# Exploring a minibinder interface, substitution by substitution

The starting design is an 87-residue helical minibinder, modelled against a UBP-type domain-containing protein from Propionibacteriales.

Target sequence: MTERAGVDPTVPPSGTGCVECEASGGWWVHLRRCTQCGHVGCCDTSPMQHATAHWRESGHPVITSFEPGEDWFWDFATESGFLGPTMCPATEHPLDQPAPGPAGRVPDDWRDHIHE

Starting binder: QEELRRLLRHLVRAAFRSNGRLSRDMRRFFRRLFGDDDDEIEELEKKSDEEIEKILDKIDDIIDNEMSERQLERYSKRLTKLAKKFI

Predicted complex (target, then binder):
């Protein structure tokens, strides 16, 4: 459905991990997908909070979870959650990709370095 | 009403999957949802996946069978404000 602004079900995700973390050698707790352009960024619990940064830089206010088994949407501008349309695949990161991730980058004491 | 129940259920699951450590405010929220006896939400980071799913099933039952429409609206607003910390 195309009933909500900022949600384009035809745009695929950018990849399997956080764009900025992969470029910088960082790591994430969980992943979010921009519903307007497909940008995959790390959640607000993650050290770098790239999904929120993407909203502020692009003006794209809506994300959906990129975690397996989750289909909730969030609108940063209205600070509200909702259930949206089925997005074009992939709708989740690969099941064998760990969260936190990516494999080999997550420090053993990662719980000491997240936002609460 | 049914859409709001589904959204609340999804946000609760996202909160629990925020990787094992709930904030103090989030713990308080879930204690109120379970009532006065809330030992089940202690030390979630130490619980197995099966234990977490059992807790989530219990919360699903509360949302589906015990919440009035007014409670559903109140808990949904409260959780939405807390969700900003894990979005």
């Amino acid at each position: 459905m195309t009933e909500r602004a900022g949600v384009d079900p035809t745009v695929p995700p950018s990849g399997t991990g956080c764009v900025e973390c992969e470029a910088s050698g960082g790591w994430w707790v969980h992943l979010r997908r921009c519903t307007q352009c497909g940008h995959v960024g790390c959640c607000d619990t993650s050290p770098m909070q790239h999904a929120t940064a993407h909203w502020r830089e692009s003006g794209h206010p809506v994300i959906t979870s990129f975690e397996p088994g989750e289909d909730w949407f969030w609108d940063f501008a209205t600070e509200s959650g909702f259930l949206g349309p089925t997005m074009c695949p992939a709708t989740e990161h690969p099941l064998d990709q760990p969260a936190p991730g990516p494999a080999g980058r997550v420090p053993d004491d990662w719980r000491d370095h997240i936002h609460e | 009403q049914e859409e709001l129940r589904r959204l609340l259920r999804h946000l609760v699951r996202a909160a629990f999957r925020s990787n094992g450590r709930l904030s103090r405010d989030m713990r308080r929220f879930f204690r109120r949802l379970f009532g006065d006896d809330d030992d089940e939400i202690e030390e979630l980071e130490k619980k197995s996946d099966e234990e977490i799913e059992k807790i989530l099933d219990k919360i699903d039952d509360i949302i589906d069978n015990e919440m009035s429409e007014r409670q559903l609206e109140r808990y949904s607003k409260r959780l939405t404000k807390l969700a900003k910390k894990f979005i």

The binder meets the target mainly through helices 1 and 4. On helix 1, L7 nestles against the target's G81, F82 and L83, with R6 also touching L83. Binder residues H10 and A14 lie against the target's W72, and H10 hydrogen bonds to its D71. Farther along, the binder's R17 backbone bonds to target H30, and its loop residue N19 meets target W110.

On helix 4, T80, A83 and K84 gather around the target's W74, and K84 forms a salt bridge with target E79. The backbones of binder F86 and I87 hydrogen bond to target R32, while the I87 side chain sits among the target's I63, W72, W74 and F76.

All structures and binding effects here are computed, so experiments might tell a different story.

## K84G

K84G is predicted to impair binding. The helix 4 lysine lies along the target's W74 and pairs with E79, whereas glycine only grazes target D44. Lost contact may contribute, but glycine is also a poor helix former and could loosen this end of the binder. The starting design remains the current lead.

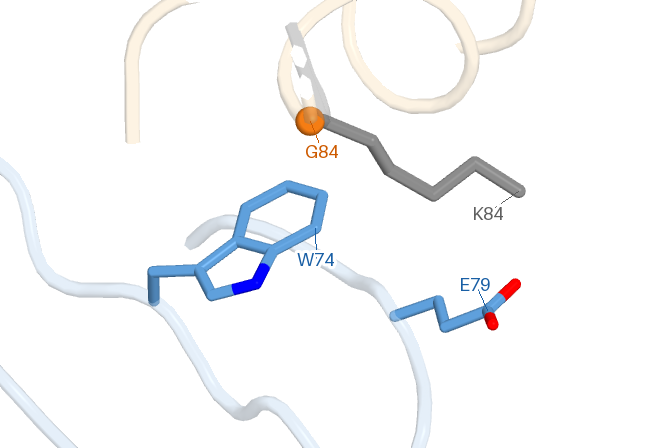
K84G near target W74 and E79, with the old side chain in gray, the new residue in orange and target residues in blue. Only one of the repeated predictions is pictured each time, with dashes for its possible hydrogen bonds; the text follows the consensus of the predictions, so the two can differ.

## T80Q

The calculation favors T80Q. Threonine at this helix 4 position touches only the target's W74. Glutamine keeps that contact, extends to target S80 and hydrogen bonds to the backbone of G81, so its longer reach probably brings a polar group within range of the strand. Elsewhere, binder H10 loses its hydrogen bond to target D71 but stays in contact. This mutant becomes the current lead.

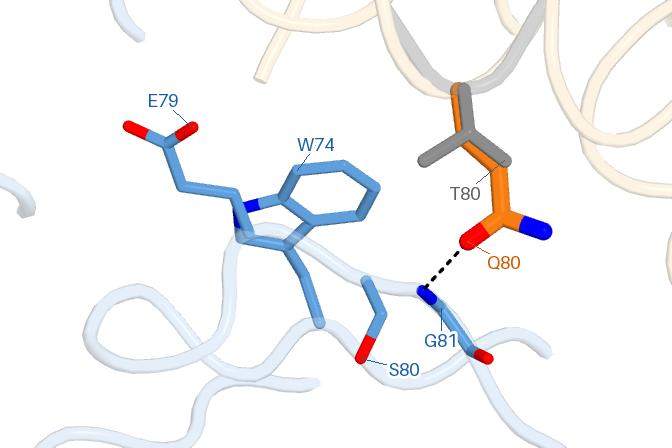
T80Q with target W74, E79, S80 and G81.

## L7Q

With L7Q, the design ranks far worse. Leucine on helix 1 covers the target's G81, F82 and L83, a largely nonpolar patch that would offer an amide little compensation for leaving water. That explanation is an inference, because the mutant cannot be placed reliably on the target.

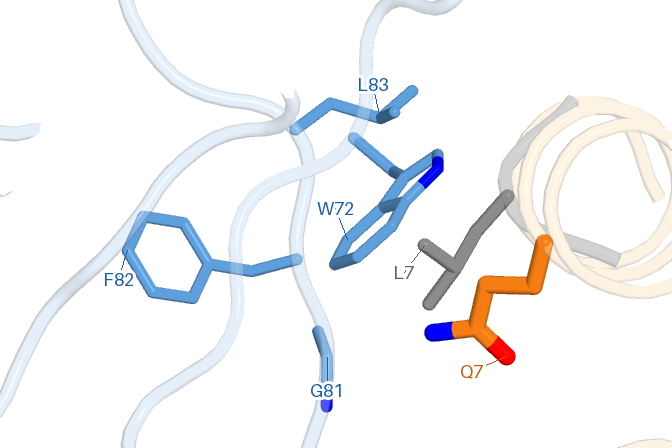
L7Q laid onto the earlier design's pose, beside target W72, G81, F82 and L83.

## L7Y

L7Y is a much poorer predicted binder than the current lead. Tyrosine still meets the target's G81 and reaches W72, but it gives up F82 and L83, and binder L11 loses its own contact with W72. The site seems to need leucine's shape as well as a nonpolar surface, and L7 stays.

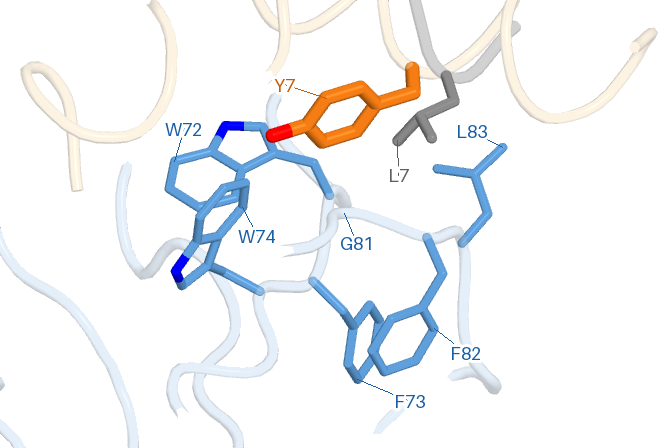
L7Y among target W72, F73, W74, G81, F82 and L83.

## A14K

For A14K, the predicted effect is strongly negative. The small helix 1 alanine fits against target W72. Lysine instead hydrogen bonds to target H30 and brings its positive charge close to R32. Binder L7, H10 and L11 also lose contact with target L83, D71 and W72, respectively, suggesting that bulk and repulsion disturb how the helix sits.

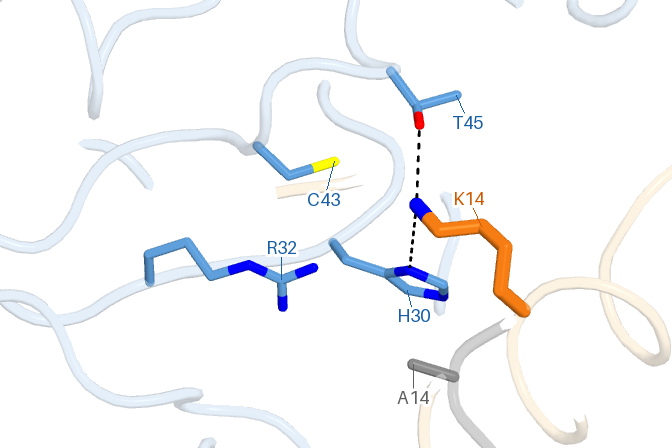
A14K near target H30, R32, C43 and T45, with the old binder laid onto the new pose.

## S18R+K84H+K85R

Together, S18R+K84H+K85R leave predicted binding about the same. In the binder's loop, S18 only skims the target, while R18 bonds to the backbone of target H115. On helix 4, H84 loses the salt bridge to target E79. Position 85 stays against target E116 and trades a backbone hydrogen bond to T45 for a bond to the E116 backbone. Gains and losses may cancel, or each may matter little. None of these substitutions is kept.

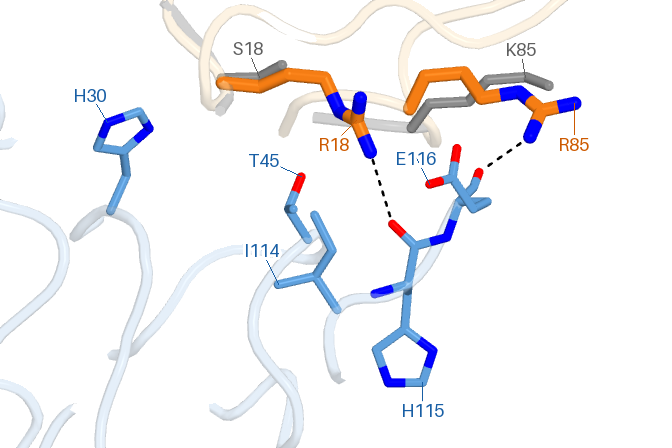
S18R and K85R with target H30, T45, I114, H115 and E116.

## A15F

A15F is disfavored by the calculation. Neither residue at this helix 1 position makes lasting contact with the target, and the only interface change is that binder H10 regains its hydrogen bond to target D71. The contacts do not explain the result, though a large ring might crowd the binder's own fold.

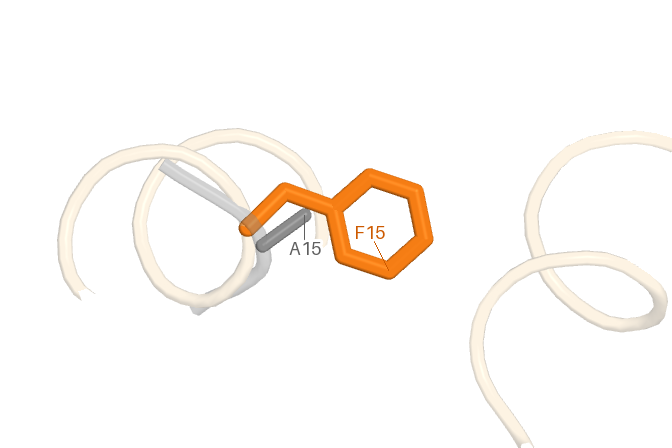
A15F, with no target residue close enough to be drawn.

## R6W

R6W is predicted to impair binding severely. In the current lead, this helix 1 arginine touches target L83 and forms a salt bridge with D71. Tryptophan keeps only the L83 contact. Meanwhile, binder L7 comes away from target F82 and L83, and binder A14 from target W72. The bulky ring plausibly keeps its neighbors from settling in.

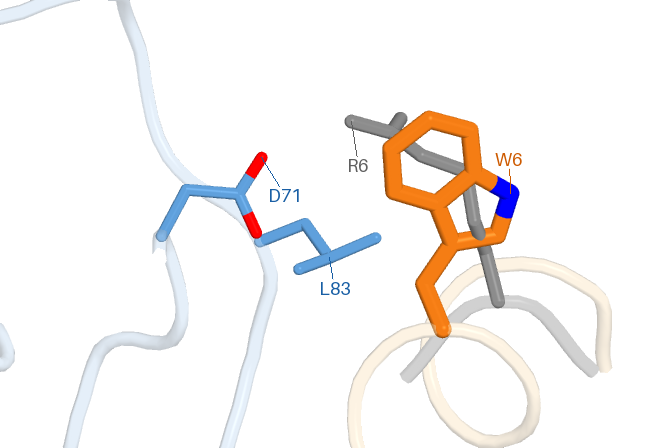
R6W beside target D71 and L83.

## Q80L

The Q80L mutant ranks far worse. Leucine cannot make glutamine's side-chain hydrogen bond to the target's G81 backbone, and it also loses S80 and only brushes W74. Even beside an aromatic ring, a polar tip that reaches the strand appears to be worth more than added hydrophobicity.

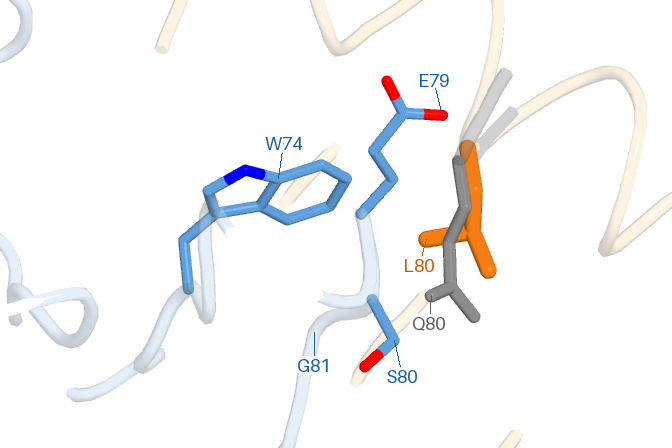
Q80L with target W74, E79, S80 and G81.

## R6K

R6K makes no appreciable difference to predicted binding. Lysine preserves the contact with target L83 but drops the salt bridge to D71, so that bridge looks dispensable. Set beside R6W, this suggests that a flexible, positively charged chain suits the position better than a broad ring. The current lead keeps R6.

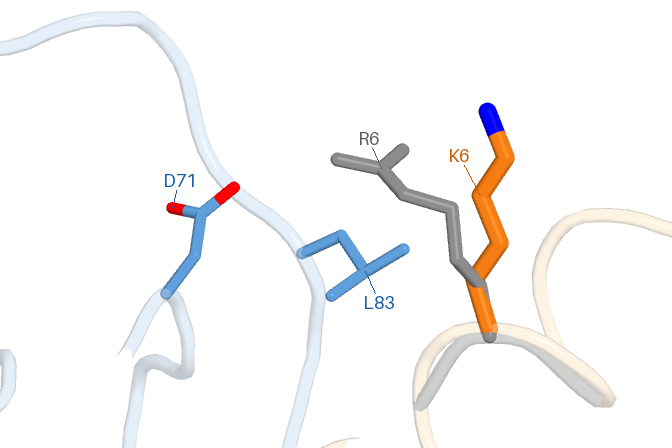
R6K beside target D71 and L83.

## S23E

S23E has a negative predicted effect. This binder loop position has no consistent target contact before or after, yet the interface shifts. The binder's R6 salt bridge and N19 backbone bond to target R111 disappear, and its Q80 leaves target W74. Binder K84 and F86 pick up target W74 and W72, respectively. The cause is presumably indirect, and the contacts do not identify it.

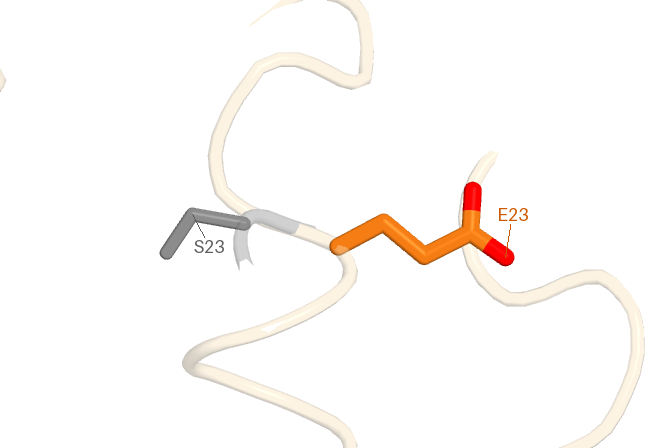
S23E with the old binder laid onto the new pose and no target residue near enough to draw.

## L11D

The calculation strongly disfavors L11D. In the current lead, this helix 1 leucine rests against the target's W72. With aspartate, no dependable bound arrangement emerges. A likely reason is that a short, charged side chain is costly to bury and cannot cover the ring as leucine does.

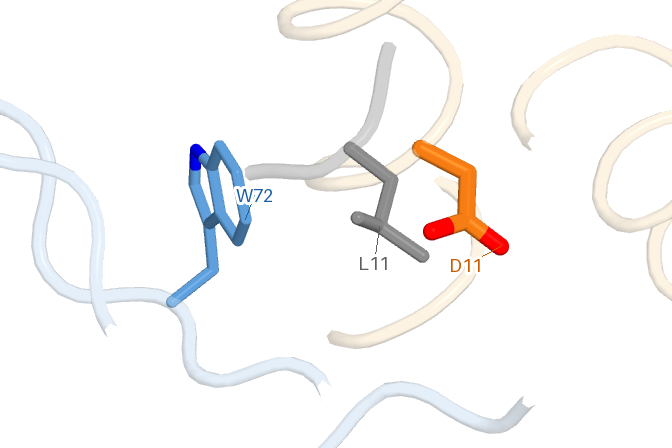
L11D next to target W72.

## K84R

K84R ranks about level with the current lead and is not carried forward. Arginine keeps the positive charge but loses the salt bridge to target E79, making only glancing contact with D44 and W74. The bridge therefore seems optional, which makes helix destabilization a more plausible reading of K84G.

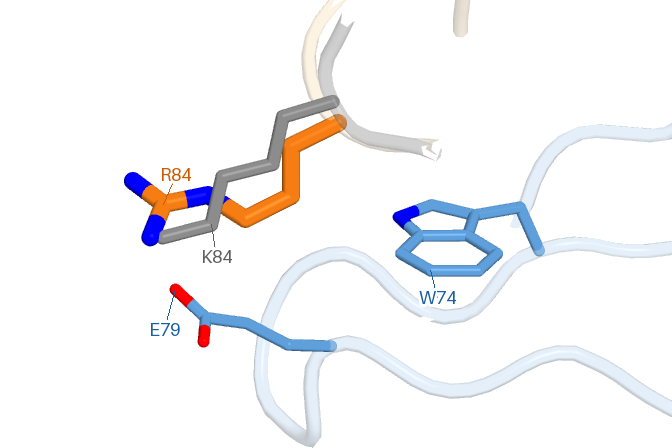
K84R near target W74 and E79.

## H10K+S23R+K84T

The combination H10K+S23R+K84T is a far poorer predicted binder. It replaces the histidine lying against target D71 and W72, a loop serine with no regular target contact, and the lysine paired with target E79. The mutant's placement is too uncertain to reveal new contacts, and no single substitution can be blamed.

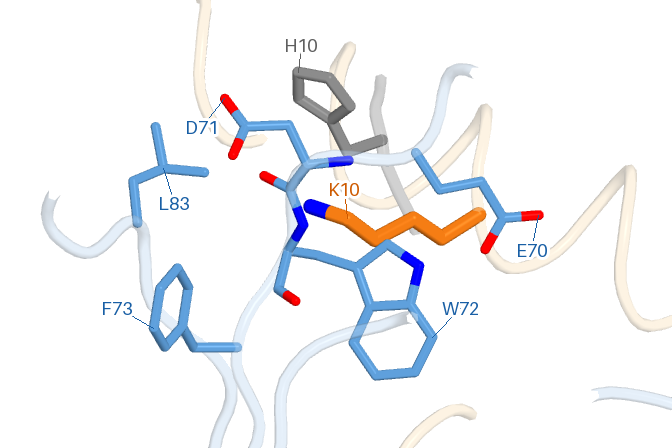
H10K, with the mutant laid onto the earlier design's pose, near target E70, D71, W72, F73 and L83.

## Q80S

For Q80S, the predicted effect is large and negative. Serine still touches the target's W74 but loses S80 and the bond to the G81 backbone. Binder L11 also leaves target W72, and binder N19 and I87 lose backbone bonds to target R111 and D44. Since serine and threonine both rank below glutamine, as does leucine, position 80 appears to need length and polarity together.

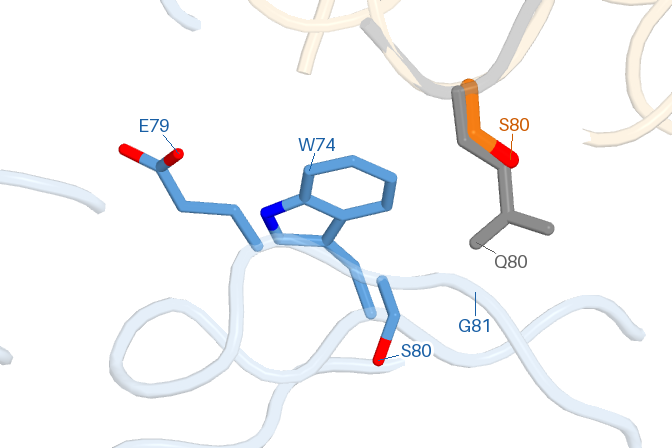
Q80S with target W74, E79, S80 and G81.

## N19H

N19H is essentially neutral in the calculation. Like asparagine, histidine in this binder loop contacts target W110 and I114. It adds T45 but loses the backbone bond to R111. Elsewhere, binder H10 gains target L83, and binder R6 loses its salt bridge. The exchange looks roughly even, and the current lead is unchanged.

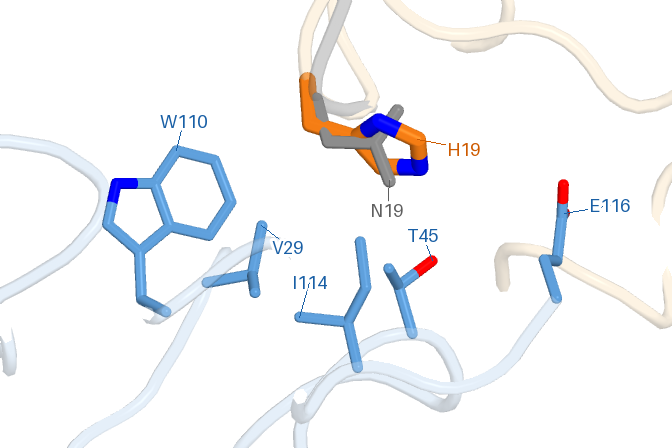
N19H among target V29, T45, W110, I114 and E116.

## H10Q

H10Q is predicted to improve binding. Histidine on helix 1 leans against target D71 and W72. Glutamine keeps W72, adds E70 and hydrogen bonds to the backbone of the target's G69 and D71. As at binder position 80, a flexible amide seems well suited to exposed target backbone. The current lead now carries H10Q+T80Q.

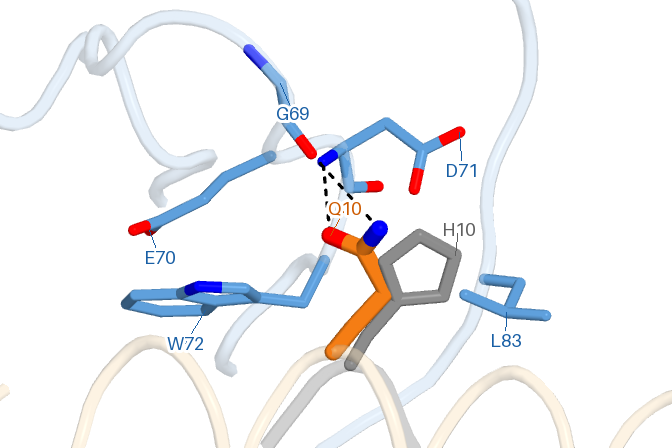
H10Q with target G69, E70, D71, W72 and L83.

## G20R

With G20R, predicted binding hardly changes. The loop glycine makes only faint contact with target R111, and arginine places another positive charge near it. The long side chain may be mobile enough to soften the repulsion, but it finds no favorable partner, and G20 stays.

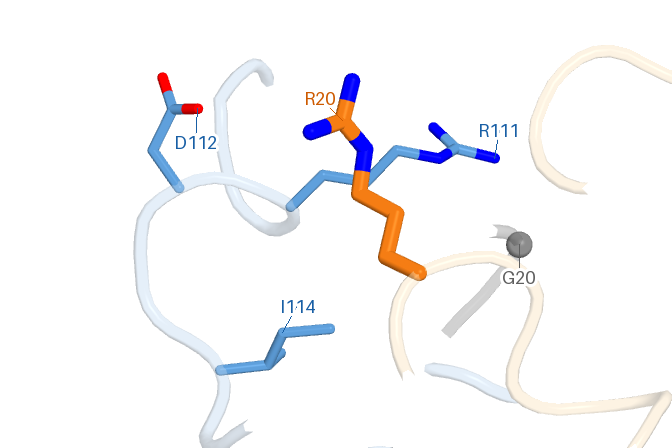
G20R near target R111, D112 and I114, with the old binder laid onto the new pose.

## A14S+S18Q+N19E

A14S+S18Q+N19E ranks better and becomes the current lead. On helix 1, S14 remains against target W72 and adds a hydrogen bond to E70. In the binder's loop, Q18 turns a marginal contact with target T45 into a hydrogen bond. Binder E19 gives up target I114 and the backbone bond to R111, instead lying against V29, P100 and W110 and forming a salt bridge with R111.

Binder R13 also engages the target's G69 backbone and E70, while binder A83 leaves target W74 and binder I87 loses its bond to target R32. Each substitution makes chemical sense, but none is tested alone, so the gain belongs to the set.

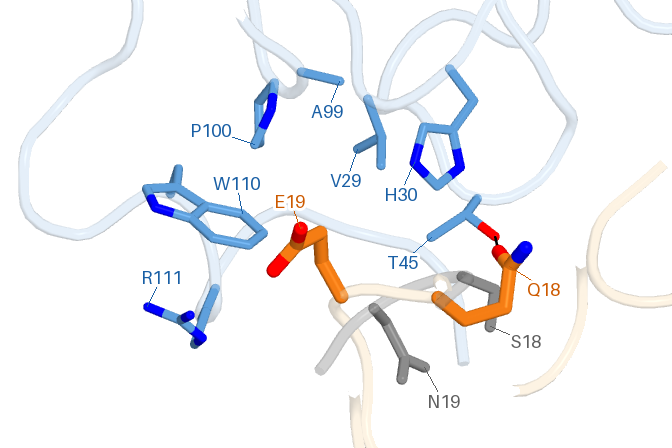
N19E and S18Q with target V29, H30, T45, A99, P100, W110 and R111.

## The final design: H10Q+A14S+S18Q+N19E+T80Q

The best design overall carries H10Q+A14S+S18Q+N19E+T80Q. It is a far better predicted binder than the starting design, and its interface is modelled with confidence.

Final binder: QEELRRLLRQLVRSAFRQEGRLSRDMRRFFRRLFGDDDDEIEELEKKSDEEIEKILDKIDDIIDNEMSERQLERYSKRLQKLAKKFI

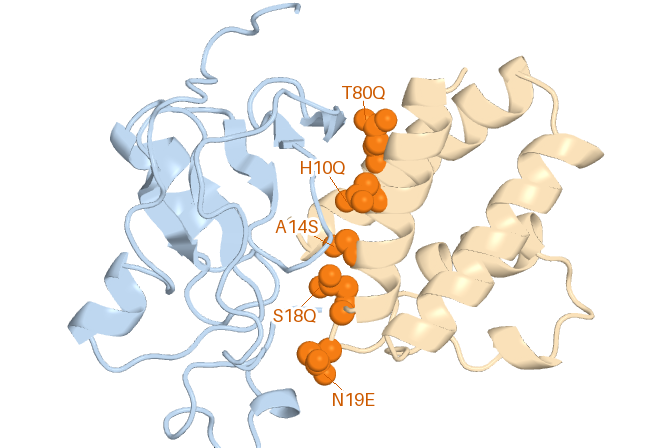
The whole final complex, with the target in pale blue, the binder in pale orange and side chains that differ from the start as orange spheres.

## What this target wants from a binder

The predictions favor a closely fitted nonpolar center. Binder L7 covers the target's G81, F82 and L83, and binder L11 covers W72. Every replacement tried at these leucines ranks far worse. Binder I87 sits among the target's I63, W72, W74 and F76, although no substitution tests its importance.

Around that center, the calculation prefers polar side chains that reach the target's backbone: glutamine at binder position 10 for the loop at G69 and D71, and glutamine at position 80 for the strand at G81. A small serine at binder position 14, glutamine at 18 and glutamate at 19 are favored as a group, engaging target E70, T45 and R111. Binder positions 6 and 84 accept lysine or arginine, and their salt bridges appear expendable.

The predictions argue against large aromatic rings at binder positions 6, 7 and 15, polar or charged replacements for the central leucines, and short or purely nonpolar side chains at 80. They also disfavor glycine at 84, glutamate at 23, and lysine at 14, where its charge approaches the target's R32.